Nanobody edits against a RelE/ParE family toxin

An arginine stood out from a helix of the target, a type II toxin-antitoxin system RelE/ParE family toxin, and the starting nanobody met it with tyrosine, asparagine and aspartate side chains. Nearby lay a hydrophobic patch and the edge of a strand. All structures and binding effects described here were computed, and none was measured.

Target sequence: MYEIIFYDTADGKCPVQDFLDSLDSKFLAKTLRTIDLLETNGPLLREPYSKPLENGIFELRTKHGSDINRVFYFFIIGQKIILTNGIIKKTNKTPKSAIDLAKKYKTDYEWRHRNEQL

Starting nanobody: QVQLVESGGGLVQAGASLRLSCAASGSGLSAPINVMGWYRQAPGKQRELVAAISNAKDKTNYADSVKGRFTISRDRAKNMVYLQMNSLKPEDTAVYYCNFLGLQRDYVIDSWGQGTQVTVSS

Co-folded model of the target and the binder:
């Protein structure tokens, strides 16, 4: 079992919580079950649910009709998973801007927590 | 954790109405992201979503087969979720399950009730 952690910005916003709150209830239910699979399987989770991207960023994919949402995440030491942000697109191609935002959040998280795991 | 107890099932004639109730309890009800739903499973079929209601603004969603006939609602003060089932058809015959899906800041909660039988005779 892995621990699921929400990334918070320095000013206290939680992008992934805002994203999940924006989903309709059926899509949210499917998304929470996909996050449950991530919690259970961790780095063993594979396509169609998880795809590695770049810079240690992964995407968690949930399909609902013609829509696919993507929740971005990365691993840290101690069997922990940090959820950074999410998007909905109708295409299978993940926008570069969403990947770049996840990388920015990962860098921010690692900088702010650099002294916690010494 | 979350515990769920369904009630209100039974045998009715086609065209009738039933109201299902789901009583929820437990510390997991405080999860900041959650959705409650009704699912059903007919013999030989997979369990399917019937209706769902999210914690944020009570957003609802319905299976196409029940739109316009079924209504999900919530009483937050009593921790109750209801399914009002109107114009029942024989194809609505199934065991109906209440579900709670919650995301705490450190784990997922996925809790099910024991189910209540709904039988619609032609």
């Amino acid at each position: 079992m892995y621990e699921i952690i929400f990334y918070d910005t320095a000013d206290g916003k939680c992008p992934v919580q805002d994203f999940l709150d924006s989903l309709d209830s059926k899509f949210l239910a499917k998304t929470l079950r996909t996050i449950d699979l991530l919690e259970t399987n961790g780095p063993l989770l594979r396509e169609p649910y998880s795809k590695p991207l770049e810079n240690g960023i992964f995407e968690l994919r949930t399909k609902h009709g013609s829509d696919i949402n993507r929740v971005f995440y990365f691993f840290i030491i101690g069997q922990k998973i940090i959820l950074t942000n999410g998007i909905i697109k109708k295409t299978n191609k993940t926008p570069k801007s969403a990947i770049d935002l996840a990388k920015k959040y990962k860098t921010d998280y690692e900088w702010r927590h650099r002294n916690e795991q010494l | 954790q979350v515990q769920l107890v369904e009630s209100g099932g039974g045998l009715v004639q086609a065209g009738a109405s039933l109201r299902l109730s789901c009583a929820a309890s437990g510390s997991g009800l405080s999860a900041p992201i959650n959705v409650m739903g009704w699912y059903r499973q007919a013999p030989g079929k997979q369990r399917e979503l019937v209706a769902a209601i999210s914690n944020a603004k009570d957003k609802t969603n319905y299976a196409d087969s029940v739109k316009g006939r079924f209504t999900i609602s919530r009483d937050r003060a009593k921790n109750m979720v209801y399914l009002q089932m109107n114009s029942l058809k024989p194809e609505d015959t199934a065991v109906y399950y209440c579900n709670f899906l919650g995301l705490q800041r450190d784990y997922v909660i996925d809790s099910w009730g024991q189910g209540t039988q709904v039988t619609v005779s032609s």

Numbering is sequential along each chain and follows no antibody scheme. Target residues are always marked as such, and all others belong to the binder. At the start, Y39 and N99 hydrogen-bonded to that arginine, target R33, and D110 formed a salt bridge with it. CDR1 covered the area around target L28, CDR2 lay against target S25 and K26, and CDR3 reached across target L32 to the strand at target I4. Each candidate was built on the template, meaning the best design up to that point.

Q104→F + D106→W, both in CDR3, was predicted to leave binding about the same. D106 had sat close to the like charge of target E3. Tryptophan removed that pairing, rested against target E3 and I5, and kept the backbone hydrogen bond to target I4, while F104 only grazed the strand. R105 gained a backbone bond to target I5, but V108 lost its packing against target E39, so gains and losses may have cancelled. The starting design remained the template.

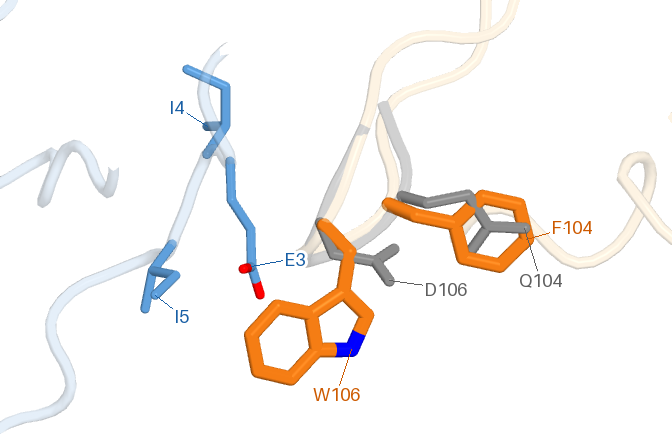
Q104→F + D106→W is shown beside target E3, I4 and I5, with old side chains in gray, new ones in orange and target residues in blue. The close-ups each come from a single predicted structure, whose polar contacts are dashed; the text follows the consensus of the predictions, so the two can differ.

A52→L + L103→Y was predicted to improve binding. In CDR2, leucine gave up the alanine's backbone hydrogen bond to target S25 but lay against both target S25 and K26. In CDR3, L103 had touched target F6, L32 and I35, whereas tyrosine sat against target I4 and F6 and hydrogen-bonded to the backbone of target I4. A ring with a polar tip plausibly suits a strand edge, where greasy side chains adjoin exposed backbone, though either edit could have supplied the gain. It came despite A56 easing away from target D21 and R105 losing both target F6 and a salt bridge to target D8. Both edits entered the template.

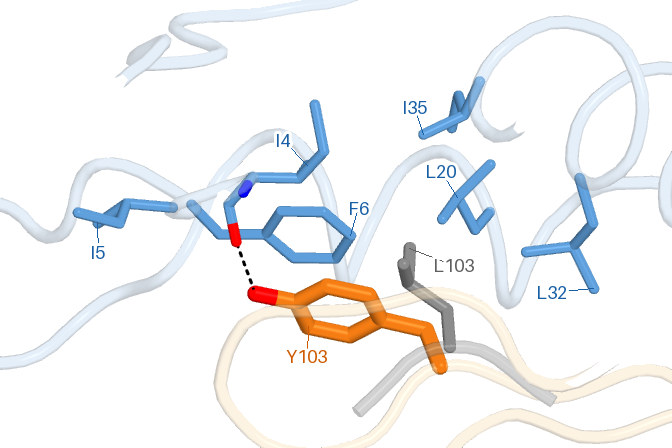
L103→Y is shown among target I4, F6, L32 and I35.

For N61→M + Y103→W, the prediction was severely impaired binding. The candidate could not be placed reliably on the target, so its new contacts were unknown. N61 in CDR2 had made a backbone hydrogen bond to target S25 and leaned on target K26. Methionine is longer and less polar, and tryptophan is bulkier than tyrosine and lacks its hydroxyl, so either might have disturbed the fit. Neither was kept.

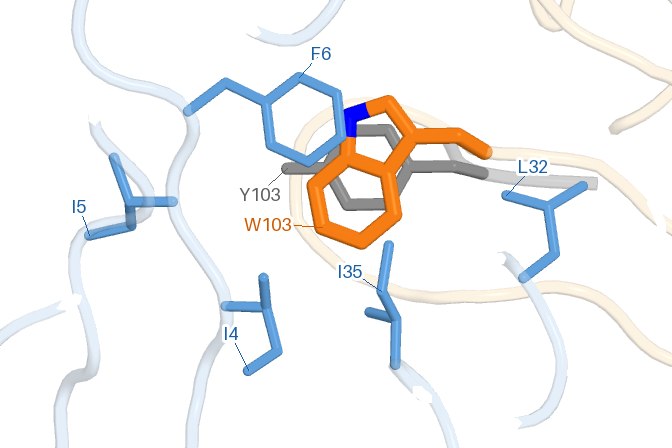
Y103→W appears with target I4, F6, L32 and I35.

A56→L + Y103→L + D110→S was predicted to impair binding greatly and was set aside. No dependable complex emerged. In the template, A56 of CDR2 only brushed target D21, but Y103 bonded to the strand and D110 paired with target R33. Leucine cannot make that hydrogen bond and serine has no charge, so weakening both CDR3 attachments together was a plausible cause.

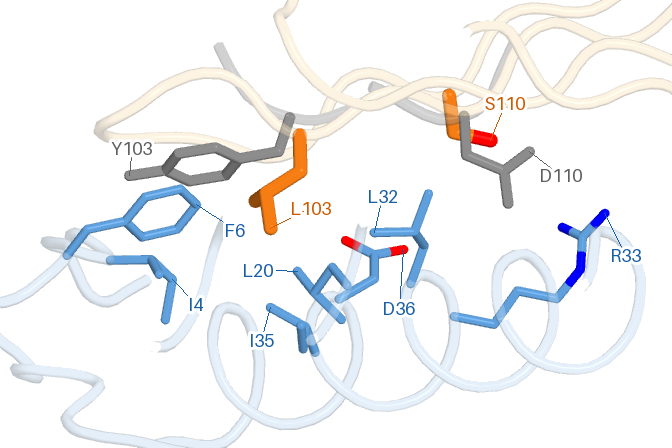
Y103→L + D110→S is drawn with target I4, F6, R33 and D36.

L52→S + G102→E was also predicted to impair binding sharply, and the template stood. With no trustworthy arrangement to inspect, only the old contacts offered clues. Serine would offer less surface than leucine to target S25 and K26. G102 in CDR3 lay just within reach of target L32, a hydrophobic neighbour that may have suited a carboxylate poorly.

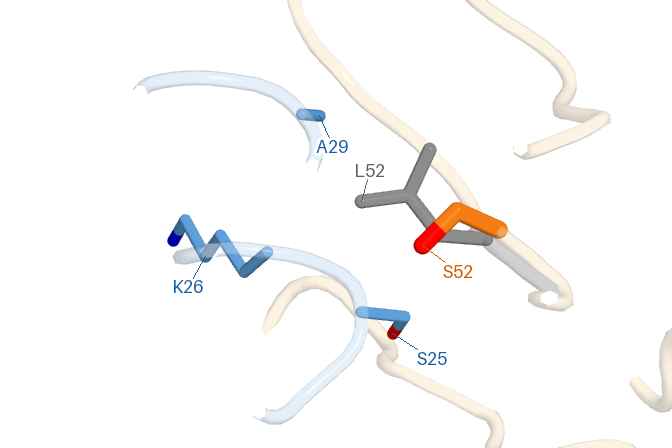
L52→S is shown near target S25, K26 and A29, with the candidate laid onto the template's pose.

With I33→Y + L52→N + V108→R, predicted binding was heavily impaired, and the binding geometry was uncertain. I33 in CDR1 had nestled against target Q17, L20 and L28, while V108 in CDR3 lay on target I35 and D36 and made a backbone hydrogen bond to target E39. Larger, more polar side chains may not have fitted these spots, and the leucine at 52 was lost at the same time. The edits were dropped.

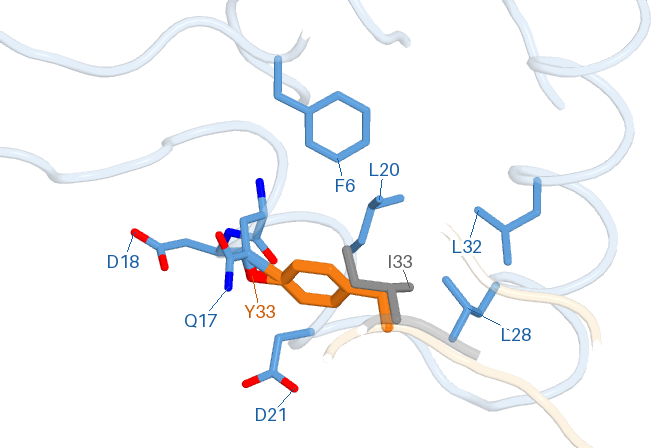
I33→Y is shown among target Q17, L20, L28 and L32.

V35→I + N61→P was predicted to impair binding by a wide margin and was not carried forward. In CDR1, isoleucine touched target L28 and A29 just as valine had. Proline rested on target S25 and K26 but lacked the backbone hydrogen bond that N61 made to target S25. Since proline has no amide hydrogen and restricts the chain, it was the likelier cause, although crowding by the isoleucine could not be excluded.

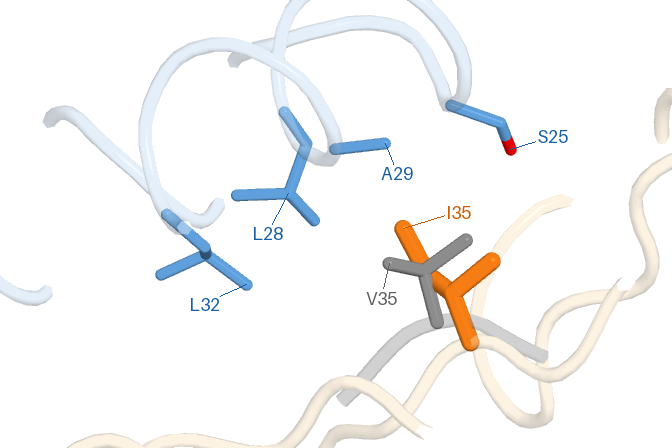
V35→I appears beside target S25, L28, A29 and L32.

A large impairment of binding was predicted for L52→Y + Y103→R, which left the template as it was. The nanobody found no convincing position on the target. Tyrosine may have been too large for the space by target S25 and K26, and arginine put a flexible, charged chain where a ring had met the hydrophobic target I4 and F6.

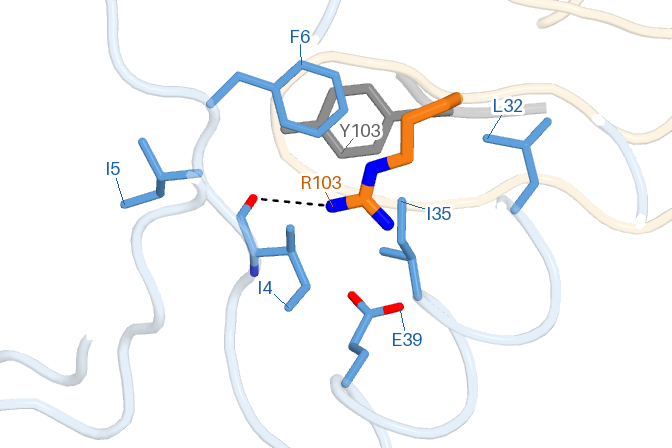
Y103→R is drawn with target I4, F6, L32, I35 and E39.

Y103→L + D110→N was predicted to impair binding. Leucine returned to target F6, L32 and I35, and R105 recovered its contacts with target F6 and D8, but the hydrogen bond from position 103 to target I4 was gone. N110 replaced an unfavorable charge pairing with target D36 by a hydrogen bond, at the price of the salt bridge to target R33. V35 and D106 also lost some packing, while L52 gained some. The lost polar links seemed to outweigh the gains, and the template was retained.

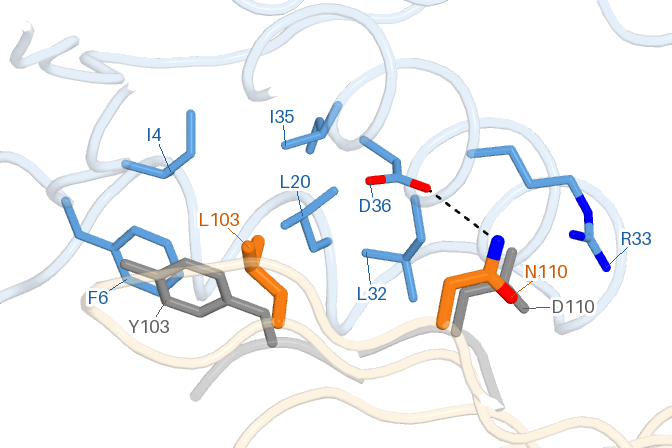
Y103→L + D110→N is shown with target I4, F6, R33 and D36.

Predicted binding was likewise impaired by L52→N + A56→R + Y103→F. CDR2 became richer in polar contacts: N52 hydrogen-bonded to target S25, R56 formed a salt bridge with target D21, and K59 reached the backbone of target L23. However, position 52 no longer covered target K26, and V35 slipped off target L28. Phenylalanine stayed against target I4 and F6 without the tyrosine's hydrogen bond. New polar contacts must pay for displacing water, which may be why they did not compensate. None of the edits was adopted.

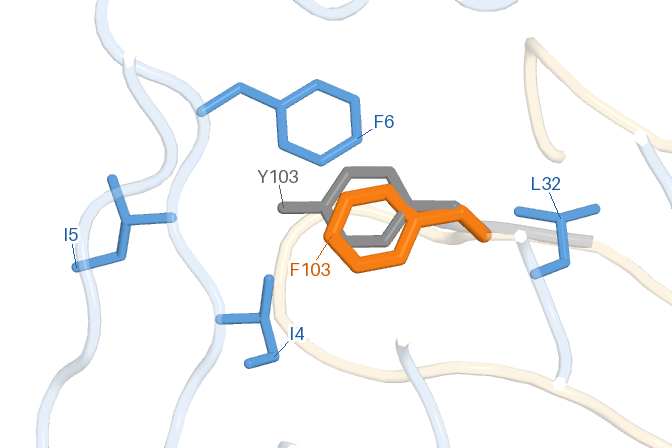
Y103→F appears beside target I4, I5, F6 and L32.

L101→Y + D106→N was predicted to impair binding strongly and was discarded. The modelled complex was too uncertain to read. L101 in CDR3 had sat on the helix among target A29, L32 and R33, where a tyrosine ring may not have had room. Asparagine at 106 looked the milder change, given that tryptophan had been tolerated there, but it was not tried alone.

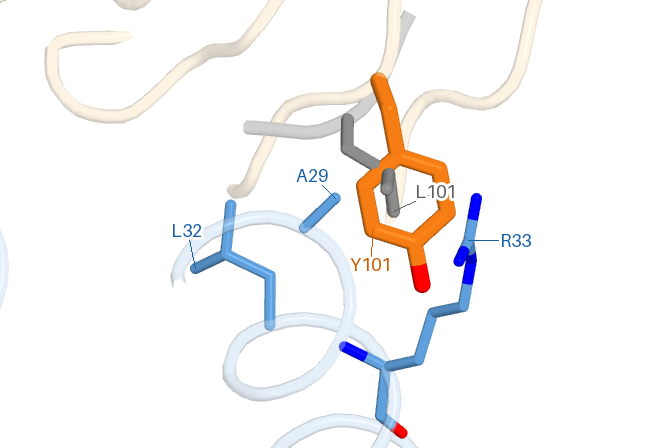
L101→Y is shown against target A29, L32 and R33.

L52→W + D106→H + V108→R gave greatly impaired binding in the prediction, with no reliable placement, and the template was unchanged. Tryptophan added considerable bulk by target S25 and K26, and arginine again replaced the compact valine next to target I35. Both echoed earlier unfavorable candidates, so little could be inferred about histidine beside target E3.

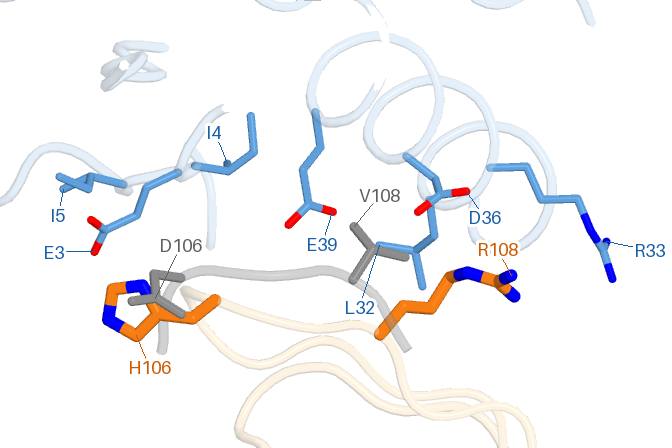
D106→H + V108→R is drawn with target E3, I4, D36 and E39.

S54→A + D106→R was predicted to improve binding. Alanine in CDR2 touched target S25 as serine had. Arginine turned the like-charge pairing with target E3 into a salt bridge, added packing against target I5 and preserved the backbone bond to target I4, although it came near the positive target K80. The charge reversal was the more evident explanation, even if the two edits were not separated. This candidate became the template.

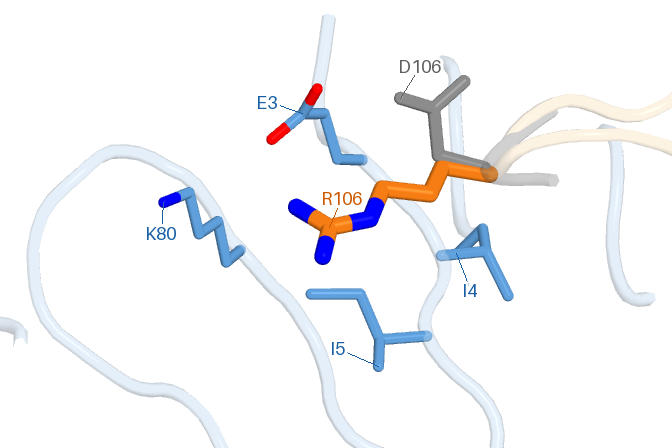
D106→R is shown with target E3, I4, I5 and K80.

Improved binding was also predicted for P32→V + Q104→N, and both edits were carried forward. In CDR1, P32 had made no lasting contact and valine only skimmed target Q17. Neither residue at 104 engaged the target steadily. Elsewhere, K59 gained a hydrogen bond to the backbone of target S22, and R106 moved away from target K80 and I5. The edited residues' own contacts did not explain the gain, which may have come from the loops settling differently.

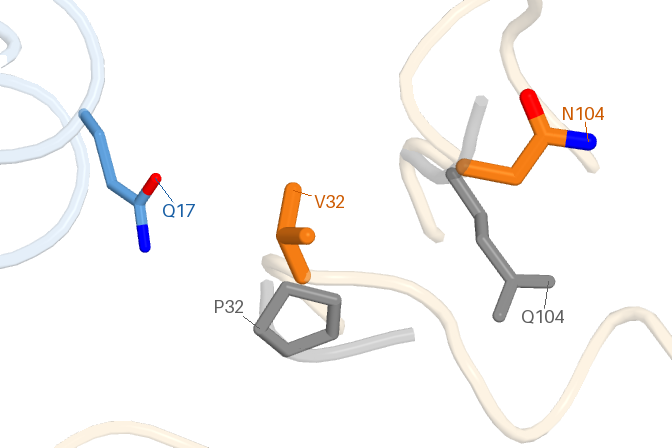
P32→V + Q104→N is drawn with target Q17.

A31→S + I109→D made no appreciable difference to predicted binding. Neither position, in CDR1 and CDR3 respectively, held a steady contact before or after. I33 lost its packing against target Q17 and A54 against target S25, apparently at little net cost. The template stayed the same.

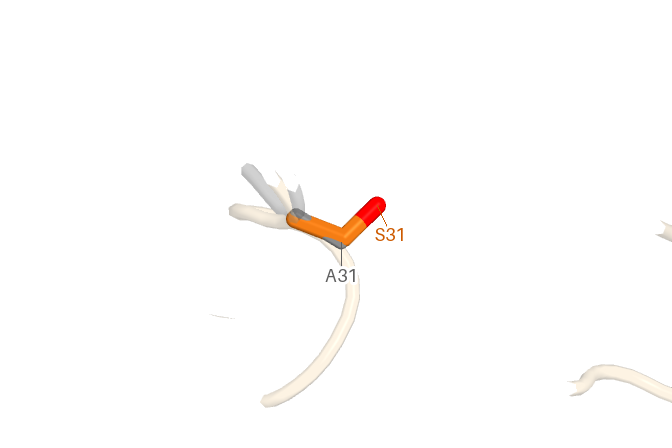
A31→S is shown with no target residue close enough to draw.

I33→Y + N99→Y + Y107→R was predicted to impair binding severely and was rejected. No credible bound arrangement was found. In the template, I33 fitted among target F6, Q17, L20 and L28, while in CDR3 N99 hydrogen-bonded to target R33 and Y107 lay across target M1, E3 and E39. Every edit therefore altered an engaged side chain, and any of them could have been responsible.

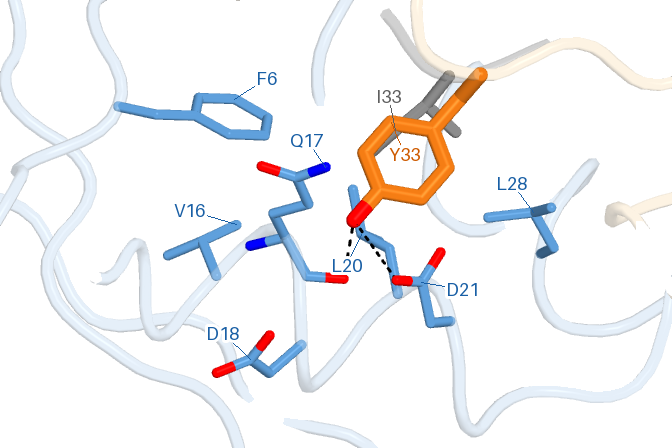
I33→Y appears among target F6, Q17, L20 and L28.

A31→S + K57→G + G102→Y was predicted to improve binding and became the template. Positions 31 in CDR1 and 57 in CDR2 had no stable contact before or after, and Y102 had none either, where glycine had grazed target L32. The changes lay elsewhere: I33 and V108 both gained packing against target L32, I33 left target L28, and D110 was no longer close to the like charge of target D36. An indirect adjustment of the loops was possible, but the contacts did not show which edit mattered.

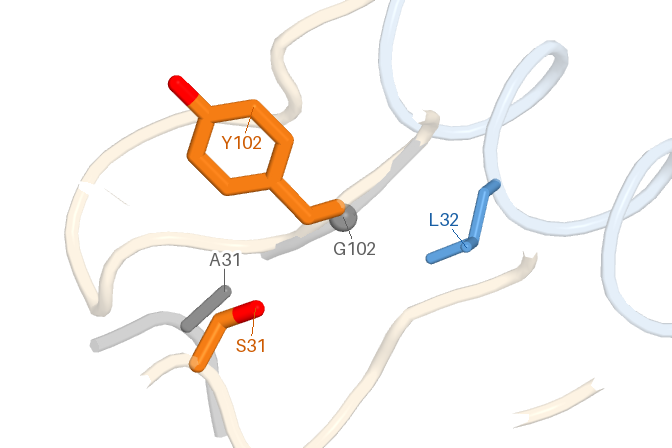
A31→S + G102→Y is shown with target L32.

That candidate was the best design overall, with a confidently modelled interface and predicted binding greatly improved over the start. It carried A31→S + P32→V + A52→L + S54→A + K57→G + G102→Y + L103→Y + Q104→N + D106→R.

Final nanobody: QVQLVESGGGLVQAGASLRLSCAASGSGLSSVINVMGWYRQAPGKQRELVALIANAGDKTNYADSVKGRFTISRDRAKNMVYLQMNSLKPEDTAVYYCNFLYYNRRYVIDSWGQGTQVTVSS

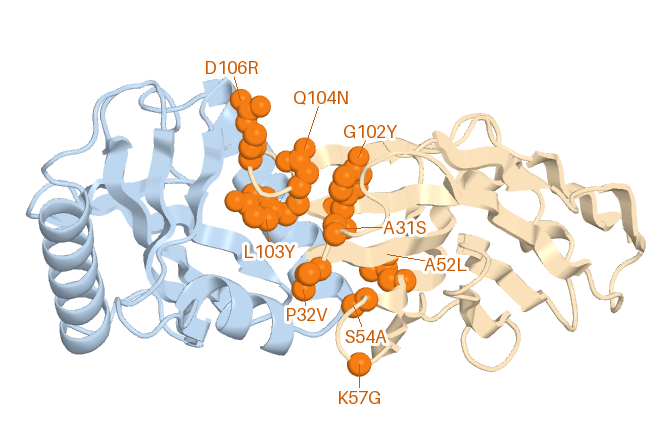
The whole final complex is shown with the target in pale blue, the binder in pale orange and the side chains that differ from the start as orange spheres.

Taken together, the predictions favored aliphatic side chains of modest size over the target's helical surface: I33 by target L20 and L32, V35 and L101 around target A29, V108 by target L32 and I35, and L52 against target S25 and K26. They favored keeping Y39, N99 and a negatively charged D110 around target R33, along with the backbone-mediated hydrogen bonds of K59 and N61. At the strand edge, the preferred design had tyrosine at 103 to pack and hydrogen-bond at target I4, arginine at 106 opposite target E3, and the ring of Y107 alongside.

Because edits always came in groups, the cautions apply to combinations more firmly than to single residues. The predictions disfavored candidates with aromatic bulk at 33, 52, 99 or 101, small polar residues at 52, arginine at 107 or 108, proline or methionine at 61, a replacement for tyrosine at 103, or a neutral residue at 110. Loop positions with little direct contact, such as 31, 32, 57 and 104, were more forgiving places to seek a predicted gain.